# Fitting an antibody to a POU-specific domain

How can an antibody grip a small helical surface where charged and oily side chains lie side by side? Covering oily groups is favorable, but stripping water from a charge carries a cost. Here that surface belongs to the POU-specific domain of bovine POU domain, class 5, transcription factor 1.

Target sequence: DIKALQKDLEQFAKLLKQKRITLGYTQADVGLTLGVLFGKVFSQTTICRFEALQLSFKNMCKLRPLLQKWVEEAD

Starting antibody Fv: VH: QVQLVQSGAEVKKPGSSVKVSCKASGGTFSSYSFHWVRQAPGQGLEWIGRIAPRYGNINYNQKFKGRATITADKSTSTAYMELSSLRSEDTAVYYCAREFFYAFYDDEYWGQGTLVTVSS VL: QIQLTQSPSSLSASVGDRVTITCSASSSIDDLYWYQQKPGKAPKAWIYYASKLASGVPSRFSGSGSGTDYTLTISSLQPEDFATYYCQQDFFDPETFGGGTKVEIK

Predicted structure:
């Protein structure tokens, strides 16, 4: 269901932002950490746009599991 | 083995429509997005749009919005692209391409292309 | 829309030459691909994520770059490398391709 997925993306973006800020990470830091975890660095701009839900639907969905892993590894 | 087989070449008159099919084998059809790209003779590549069949999400290049219709049939593992109000400048090879929807992978396959010729 | 400007549009080179092709994006992107296309054939994915070679691509090929400026390099051109090379971004819609660089034998 596309609406359920869109709601999940909204909720996750909020969680990601809150977690990042609580831990003292910049958006650029998150992008660099994805490089360490997955071998592909993402720019500050990309993380910013993810948090603002401003990437294409396809790319929101592709990044979602990578950023989930970032959130899990931060715990 | 992964294979994308497209429908055969077509000759069309201006003002008509064409519907190109792209039958996918290998892998779970709804795990992929399907893209349509065209190439006019001697020219570069131009993205038309993509469909993610699992969610029914379709995105078009604005240049083709209103003329292009992208669909998919999960039961036959086939993606379609229909272009209406054809003009001579729509003469091109039309390609379908498949990529994995859920992650950044090097899992991309292209169909053989379908030549569509629009002549008066 | 992100415009990708490839340079040069064509080049002639000899076997053994070092060849460099550039791709400039009109604004920052994170995800750039390179394709090789031979006449009458569909494009083949050649380099993923600016720098990761697709399966079967010879090690004489390399890619680099980030943000707006990307480069494909062939360290020692071989006869089978004569083709047209396209860059592509798929990070922002609409997906866009560069205009292509045709590599010909001198």
């Amino acid at each position: 269901d596309i609406k359920a997925l869109q709601k999940d993306l909204e909720q996750f973006a909020k969680l990601l932002k809150q977690k990042r800020i609580t831990l003292g990470y910049t958006q650029a830091d998150v992008g660099l950490t994805l490089g360490v975890l997955f071998g592909k660095v993402f720019s500050q701009t990309t993380i910013c746009r993810f948090e603002a839900l401003q990437l294409s639907f396809k790319n929101m969905c592709k990044l979602r599991p990578l950023l989930q892993k970032w959130v899990e590894e931060a715990d | 083995q992964v294979q994308l087989v497209q429908s055969g070449a077509e000759v069309k008159k201006p003002g008509s429509s064409v519907k190109v099919s792209c039958k996918a084998s290998g892998g779970t059809f709804s795990s992929y997005s399907f893209h349509w790209v065209r190439q006019a003779p001697g020219q570069g590549l131009e993205w038309i749009g993509r469909i993610a069949p699992r969610y029914g999400n379709i995105n078009y290049n604005q240049k083709f919005k209103g003329r292009a219709t992208i669909t998919a049939d999960k039961s036959t593992s086939t993606a379609y692209m229909e272009l209406s109000s054809l003009r001579s400048e729509d003469t091109a090879v039309y390609y379908c391409a498949r990529e994995f929807f859920y992650a950044f992978y090097d899992d991309e396959y292209w169909g053989q292309g379908t030549l569509v010729t629009v002549s008066s | 829309q992100i415009q990708l400007t490839q340079s040069p549009s064509s080049l002639s080179a000899s076997v053994g030459d070092r060849v460099t092709i550039t791709c400039s994006a009109s604004s920052s992107i994170d995800d750039l691909y390179w394709y090789q296309q031979k006449p009458g054939k569909a494009p083949k994915a050649w380099i993923y994520y600016a720098s990761k070679l697709a399966s079967g691509v010879p090690s004489r090929f390399s890619g680099s770059g980030s943000g707006t400026d990307y480069t494909l390099t062939i360290s020692s051109l071989q006869p089978e490398d004569f083709a047209t090379y396209y860059c592509q971004q798929d990070f922002f819609d609409p997906e866009t391709f560069g205009g292509g660089t045709k590599v010909e034998i001198k």

All structures and binding outcomes here are predictions, untested by experiment. Binder residues are marked heavy or light and numbered sequentially along each chain. Each mutant is compared with the parent sequence, meaning the best design so far.

## Light F92D

Problem: Does light F92D weaken or strengthen the predicted grip on the target?

Solution: It strengthens it, and the mutant becomes the parent sequence. The starting design has no reliable pose, whereas the new CDR-L3 aspartate forms a salt bridge with target R49. Pairing opposite charges plausibly helps settle the binder.

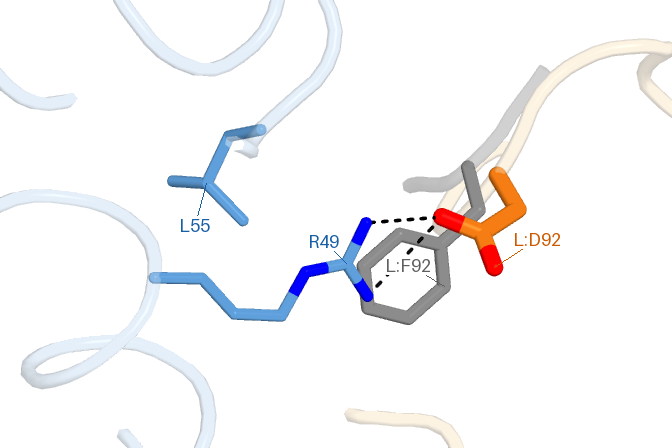
Light F92D, with the old side chain gray, the new one orange, and target R49 and L55 blue. These views use one predicted model apiece and draw its polar contacts as dashes; only those that persist from model to model count as bonds in the text.

## Light D90Q

Problem: For light D90Q, which way does predicted binding move?

Solution: Sharply downward, so the aspartate stays. In CDR-L3, light D90 rests against target K58, pairs with its charge, and makes a backbone hydrogen bond to target N59. With neutral glutamine, no dependable pose emerges, suggesting that the salt bridge is an anchor.

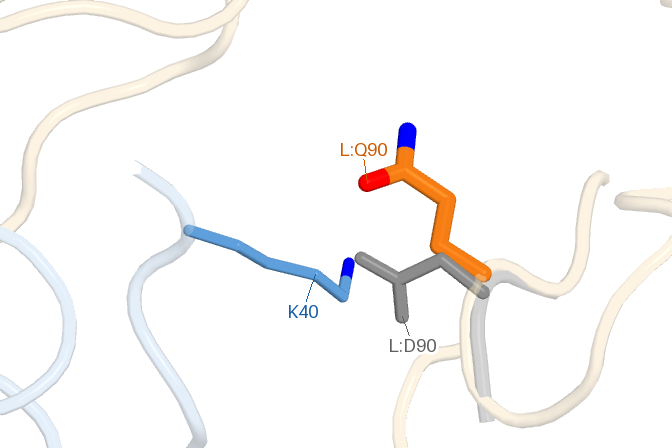
Light D90Q and target K40, with the old binder laid onto the new pose.

## Heavy A52I + light L32V

Problem: What is the impact of heavy A52I + light L32V on computed binding strength?

Solution: It increases greatly, and both replacements carry forward. In CDR-H2, isoleucine reaches target F57 and K58, where alanine has no lasting contact. Neither residue at light 32, in CDR-L1, steadily touches the target. Meanwhile, heavy F101 leaves target F57, and light D30 loses backbone-mediated hydrogen bonds with target K40 and S43. The new nonpolar packing may outweigh these losses, but neither replacement is tested alone.

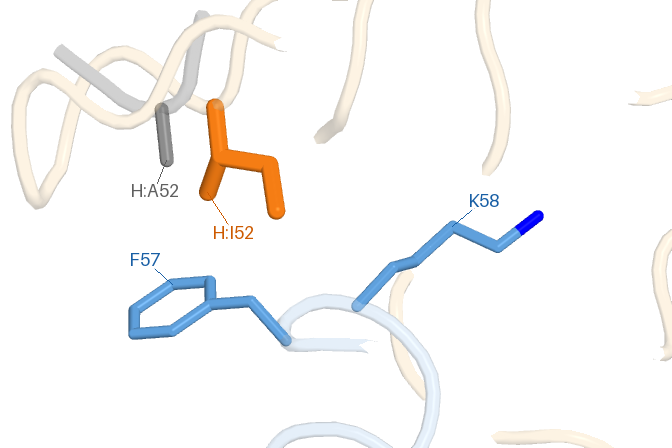
Heavy A52I beside target F57 and K58.

## Light Y49E

Problem: Does light Y49E loosen or tighten the modelled grip?

Solution: Neither appreciably, so tyrosine remains. Both side chains lie against target K40 from CDR-L2, and glutamate forms no salt bridge despite its charge. Added contacts, from heavy Y55 to target I2 and light K52 to the target G39 backbone, bring no clear benefit.

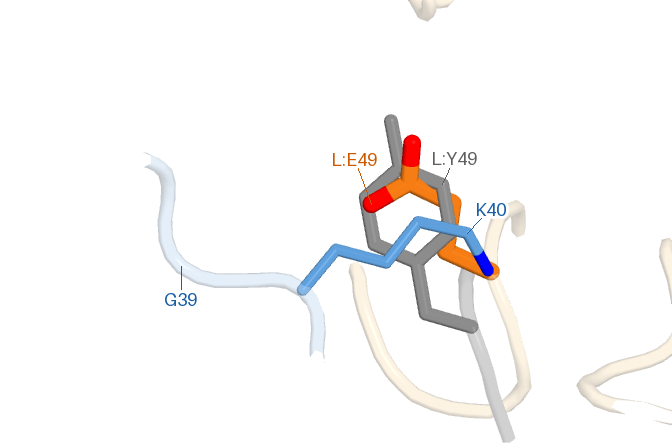
Light Y49E beside target G39 and K40.

## Heavy A103Y

Problem: In which direction does heavy A103Y shift predicted binding?

Solution: Upward, and tyrosine joins the parent sequence. At this CDR-H3 position, alanine grazes target K62 and L66, while tyrosine only brushes K62. These contacts do not explain the gain.

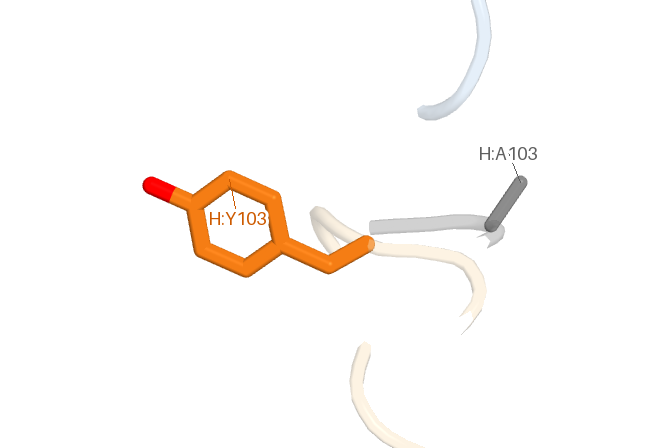
Heavy A103Y, with the old binder overlaid on the new pose and no target residue close enough to draw.

## Light E95Y

Problem: How does light E95Y affect expected binding strength?

Solution: It decreases, so glutamate stays. Its salt bridge from CDR-L3 to target K58 gives way to a hydrogen bond. Heavy E99 and light D90 also lose their packing against that lysine. Light F91 now meets target R49, and the positive heavy R50 no longer crowds target K58, but these changes apparently cannot repay the lost charge pair.

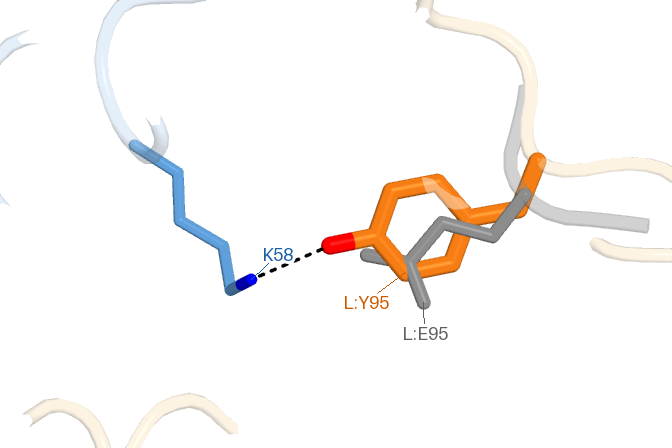
Light E95Y beside target K58.

## Light D30W

Problem: Is the predicted grip weaker or stronger with light D30W?

Solution: Far weaker, and the mutant is set aside. The CDR-L1 aspartate hydrogen-bonds to target S43 and T46. Tryptophan instead lies against target K40, F42, N59, K62 and L63 in a different pose. Its bulky ring probably cannot fit the original polar niche, and touching more residues need not mean fitting better.

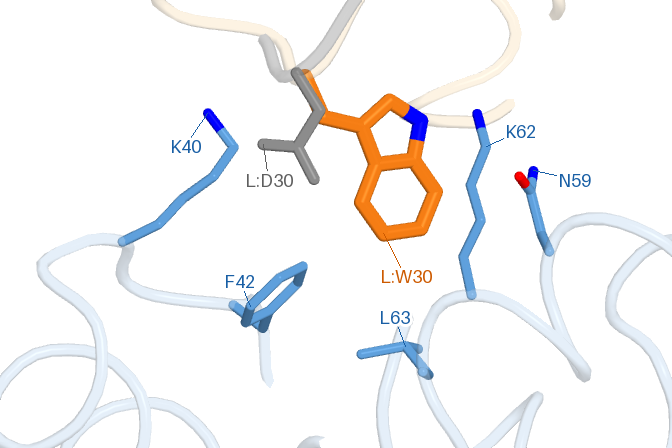
Light D30W with target K40, F42, N59, K62 and L63, the old binder overlaid on the new pose.

## Light D92F

Problem: Which way does computed binding go with light D92F?

Solution: Steeply downward, so aspartate is retained. Restoring phenylalanine trades the salt bridge with target R49 for packing against R49 and Q54. Heavy H35, Y55 and N57 gain contacts with target K58, C61 and I2, respectively, without rescuing the mutant. Both directions of this swap thus point to the value of the charge pair.

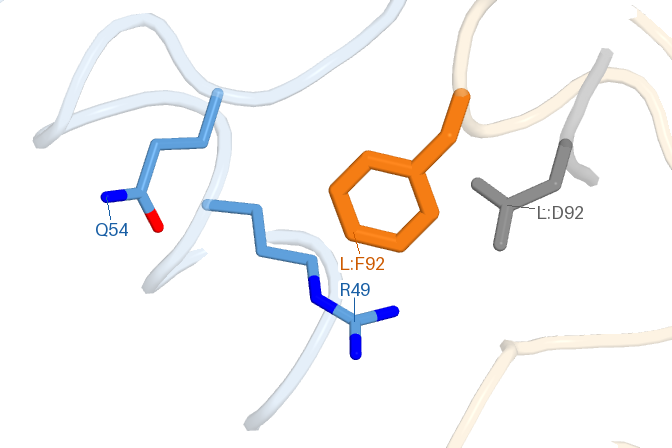
Light D92F beside target R49 and Q54.

## Heavy E99D

Problem: What does heavy E99D do to predicted binding strength?

Solution: It is essentially unaffected, and glutamate stays. From CDR-H3, glutamate leans on target K58 and forms salt bridges with K58 and K62. The shorter aspartate keeps only the K58 bridge. That may suffice, or new contacts from light D31 to target K40 and light F91 to target R49 may compensate.

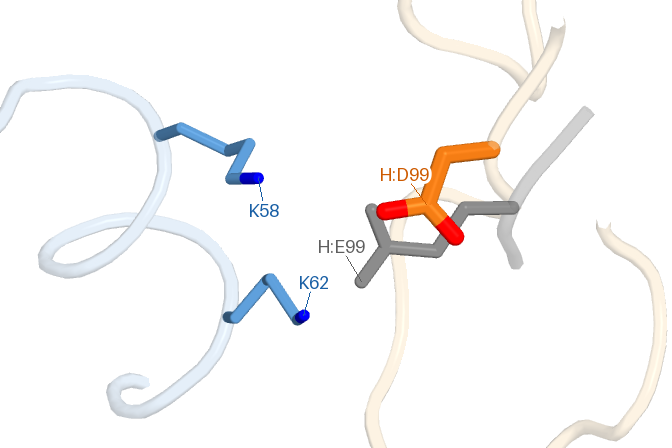
Heavy E99D beside target K58 and K62.

## Heavy I52M

Problem: Does heavy I52M weaken or strengthen the modelled grip?

Solution: It strengthens it, and methionine enters the parent sequence. It preserves isoleucine's contacts with target F57 and K58 and also reaches C61. A longer, unbranched side chain probably follows this nonpolar patch more closely.

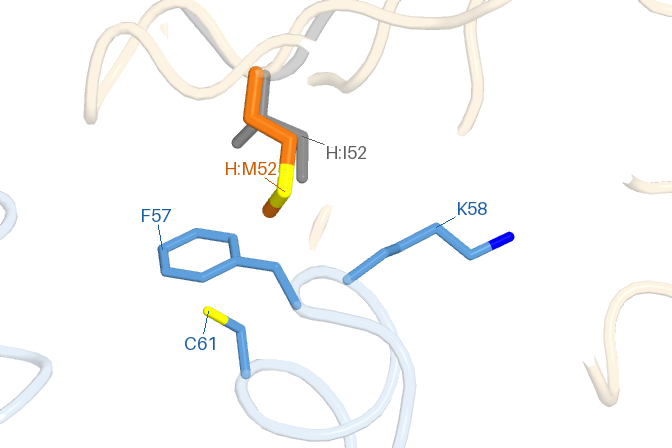
Heavy I52M beside target F57, K58 and C61.

## Heavy S33T

Problem: For heavy S33T, what is the direction of any change in predicted binding?

Solution: There is no clear change, so serine remains. Both residues merely skim target K58 from CDR-H1, so the extra methyl group seems to add little. A new contact between light D30 and target F42 makes no evident difference.

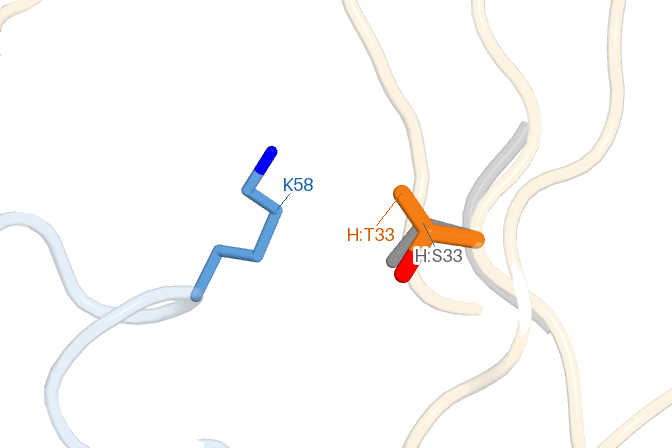
Heavy S33T beside target K58.

## Heavy F101R

Problem: How does computed binding strength respond to heavy F101R?

Solution: It falls greatly, and phenylalanine is kept. The CDR-H3 ring sits against target C61, whereas arginine only grazes target F57 and K58 in an altered pose. Losing nonpolar packing and bringing positive charge toward the target's lysines may both contribute.

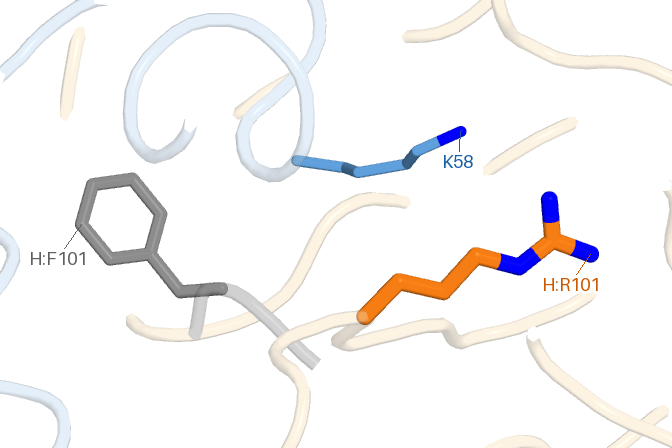
Heavy F101R and target K58, with the old binder laid onto the new pose.

## Heavy R50L

Problem: Does heavy R50L loosen or tighten the predicted grip?

Solution: It is about the same, so arginine stays. This CDR-H2 residue presses against target K58 despite their like charges. Leucine removes the repulsion but scarcely reaches the lysine, so the effects may cancel. Light D30 also gains packing against target F42 and S43.

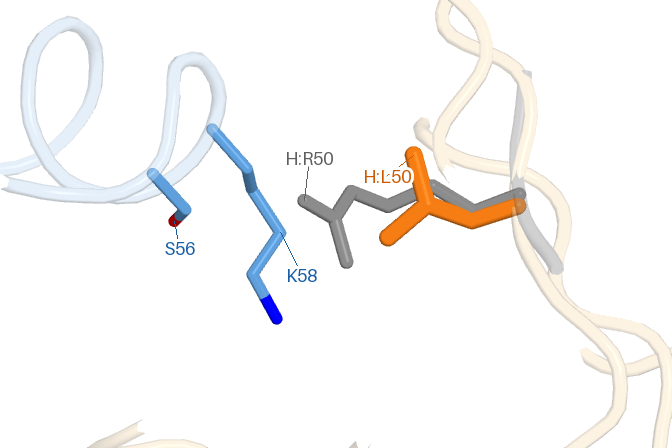
Heavy R50L beside target S56 and K58.

## Heavy Y103M

Problem: Which way does heavy Y103M move expected binding?

Solution: Probably downward, so tyrosine remains. In the current parent sequence, its ring nestles against target F42, K62, L63 and L66, while methionine keeps only F42 and K62. Heavy Y102 also leaves target P65, and light D30 loses its hydrogen bond to the target S43 backbone. Although heavy F104 gains target F42 and light D31 gains target K40, a broad ring may cover this surface better.

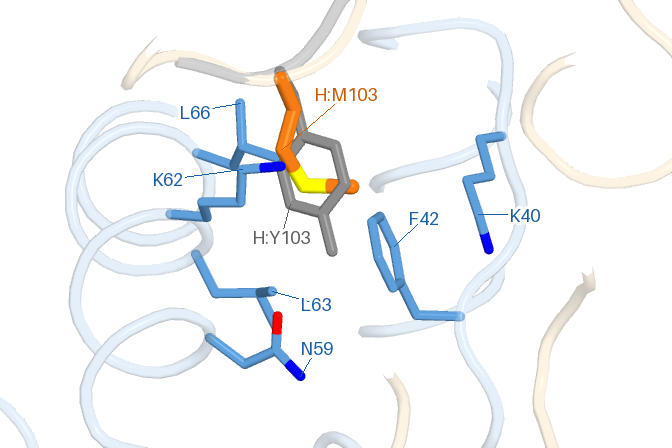
Heavy Y103M with target K40, F42, N59, K62, L63 and L66.

## What this target wants

The best design carries heavy A52M + heavy A103Y + light L32V + light F92D. It has a confidently modelled interface and is predicted to bind far better than the start.

Final sequence: VH: QVQLVQSGAEVKKPGSSVKVSCKASGGTFSSYSFHWVRQAPGQGLEWIGRIMPRYGNINYNQKFKGRATITADKSTSTAYMELSSLRSEDTAVYYCAREFFYYFYDDEYWGQGTLVTVSS VL: QIQLTQSPSSLSASVGDRVTITCSASSSIDDVYWYQQKPGKAPKAWIYYASKLASGVPSRFSGSGSGTDYTLTISSLQPEDFATYYCQQDFDDPETFGGGTKVEIK

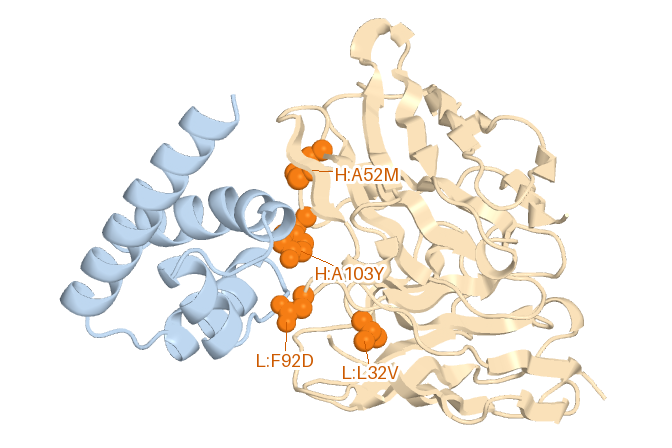
The final complex, with the target pale blue, the binder pale orange and side chains that differ from the start as orange spheres.

The predictions favor acidic side chains placed to form salt bridges: light D92 with target R49, and light D90, light E95 and heavy E99 around target K58. Either acid serves at heavy 99. They also favor the small, polar light D30 beside target S43 and T46.

For nonpolar packing, they favor methionine at heavy 52 against target F57 and C61, phenylalanine at heavy 101 against target C61, and probably tyrosine at heavy 103 over target F42, L63 and L66. Heavy Y55, Y102 and F104 extend this aromatic cover, though no mutant tests them.

The changes to avoid, on these predictions, are neutral replacements for the CDR-L3 acids, a bulky ring at light 30, and arginine at heavy 101.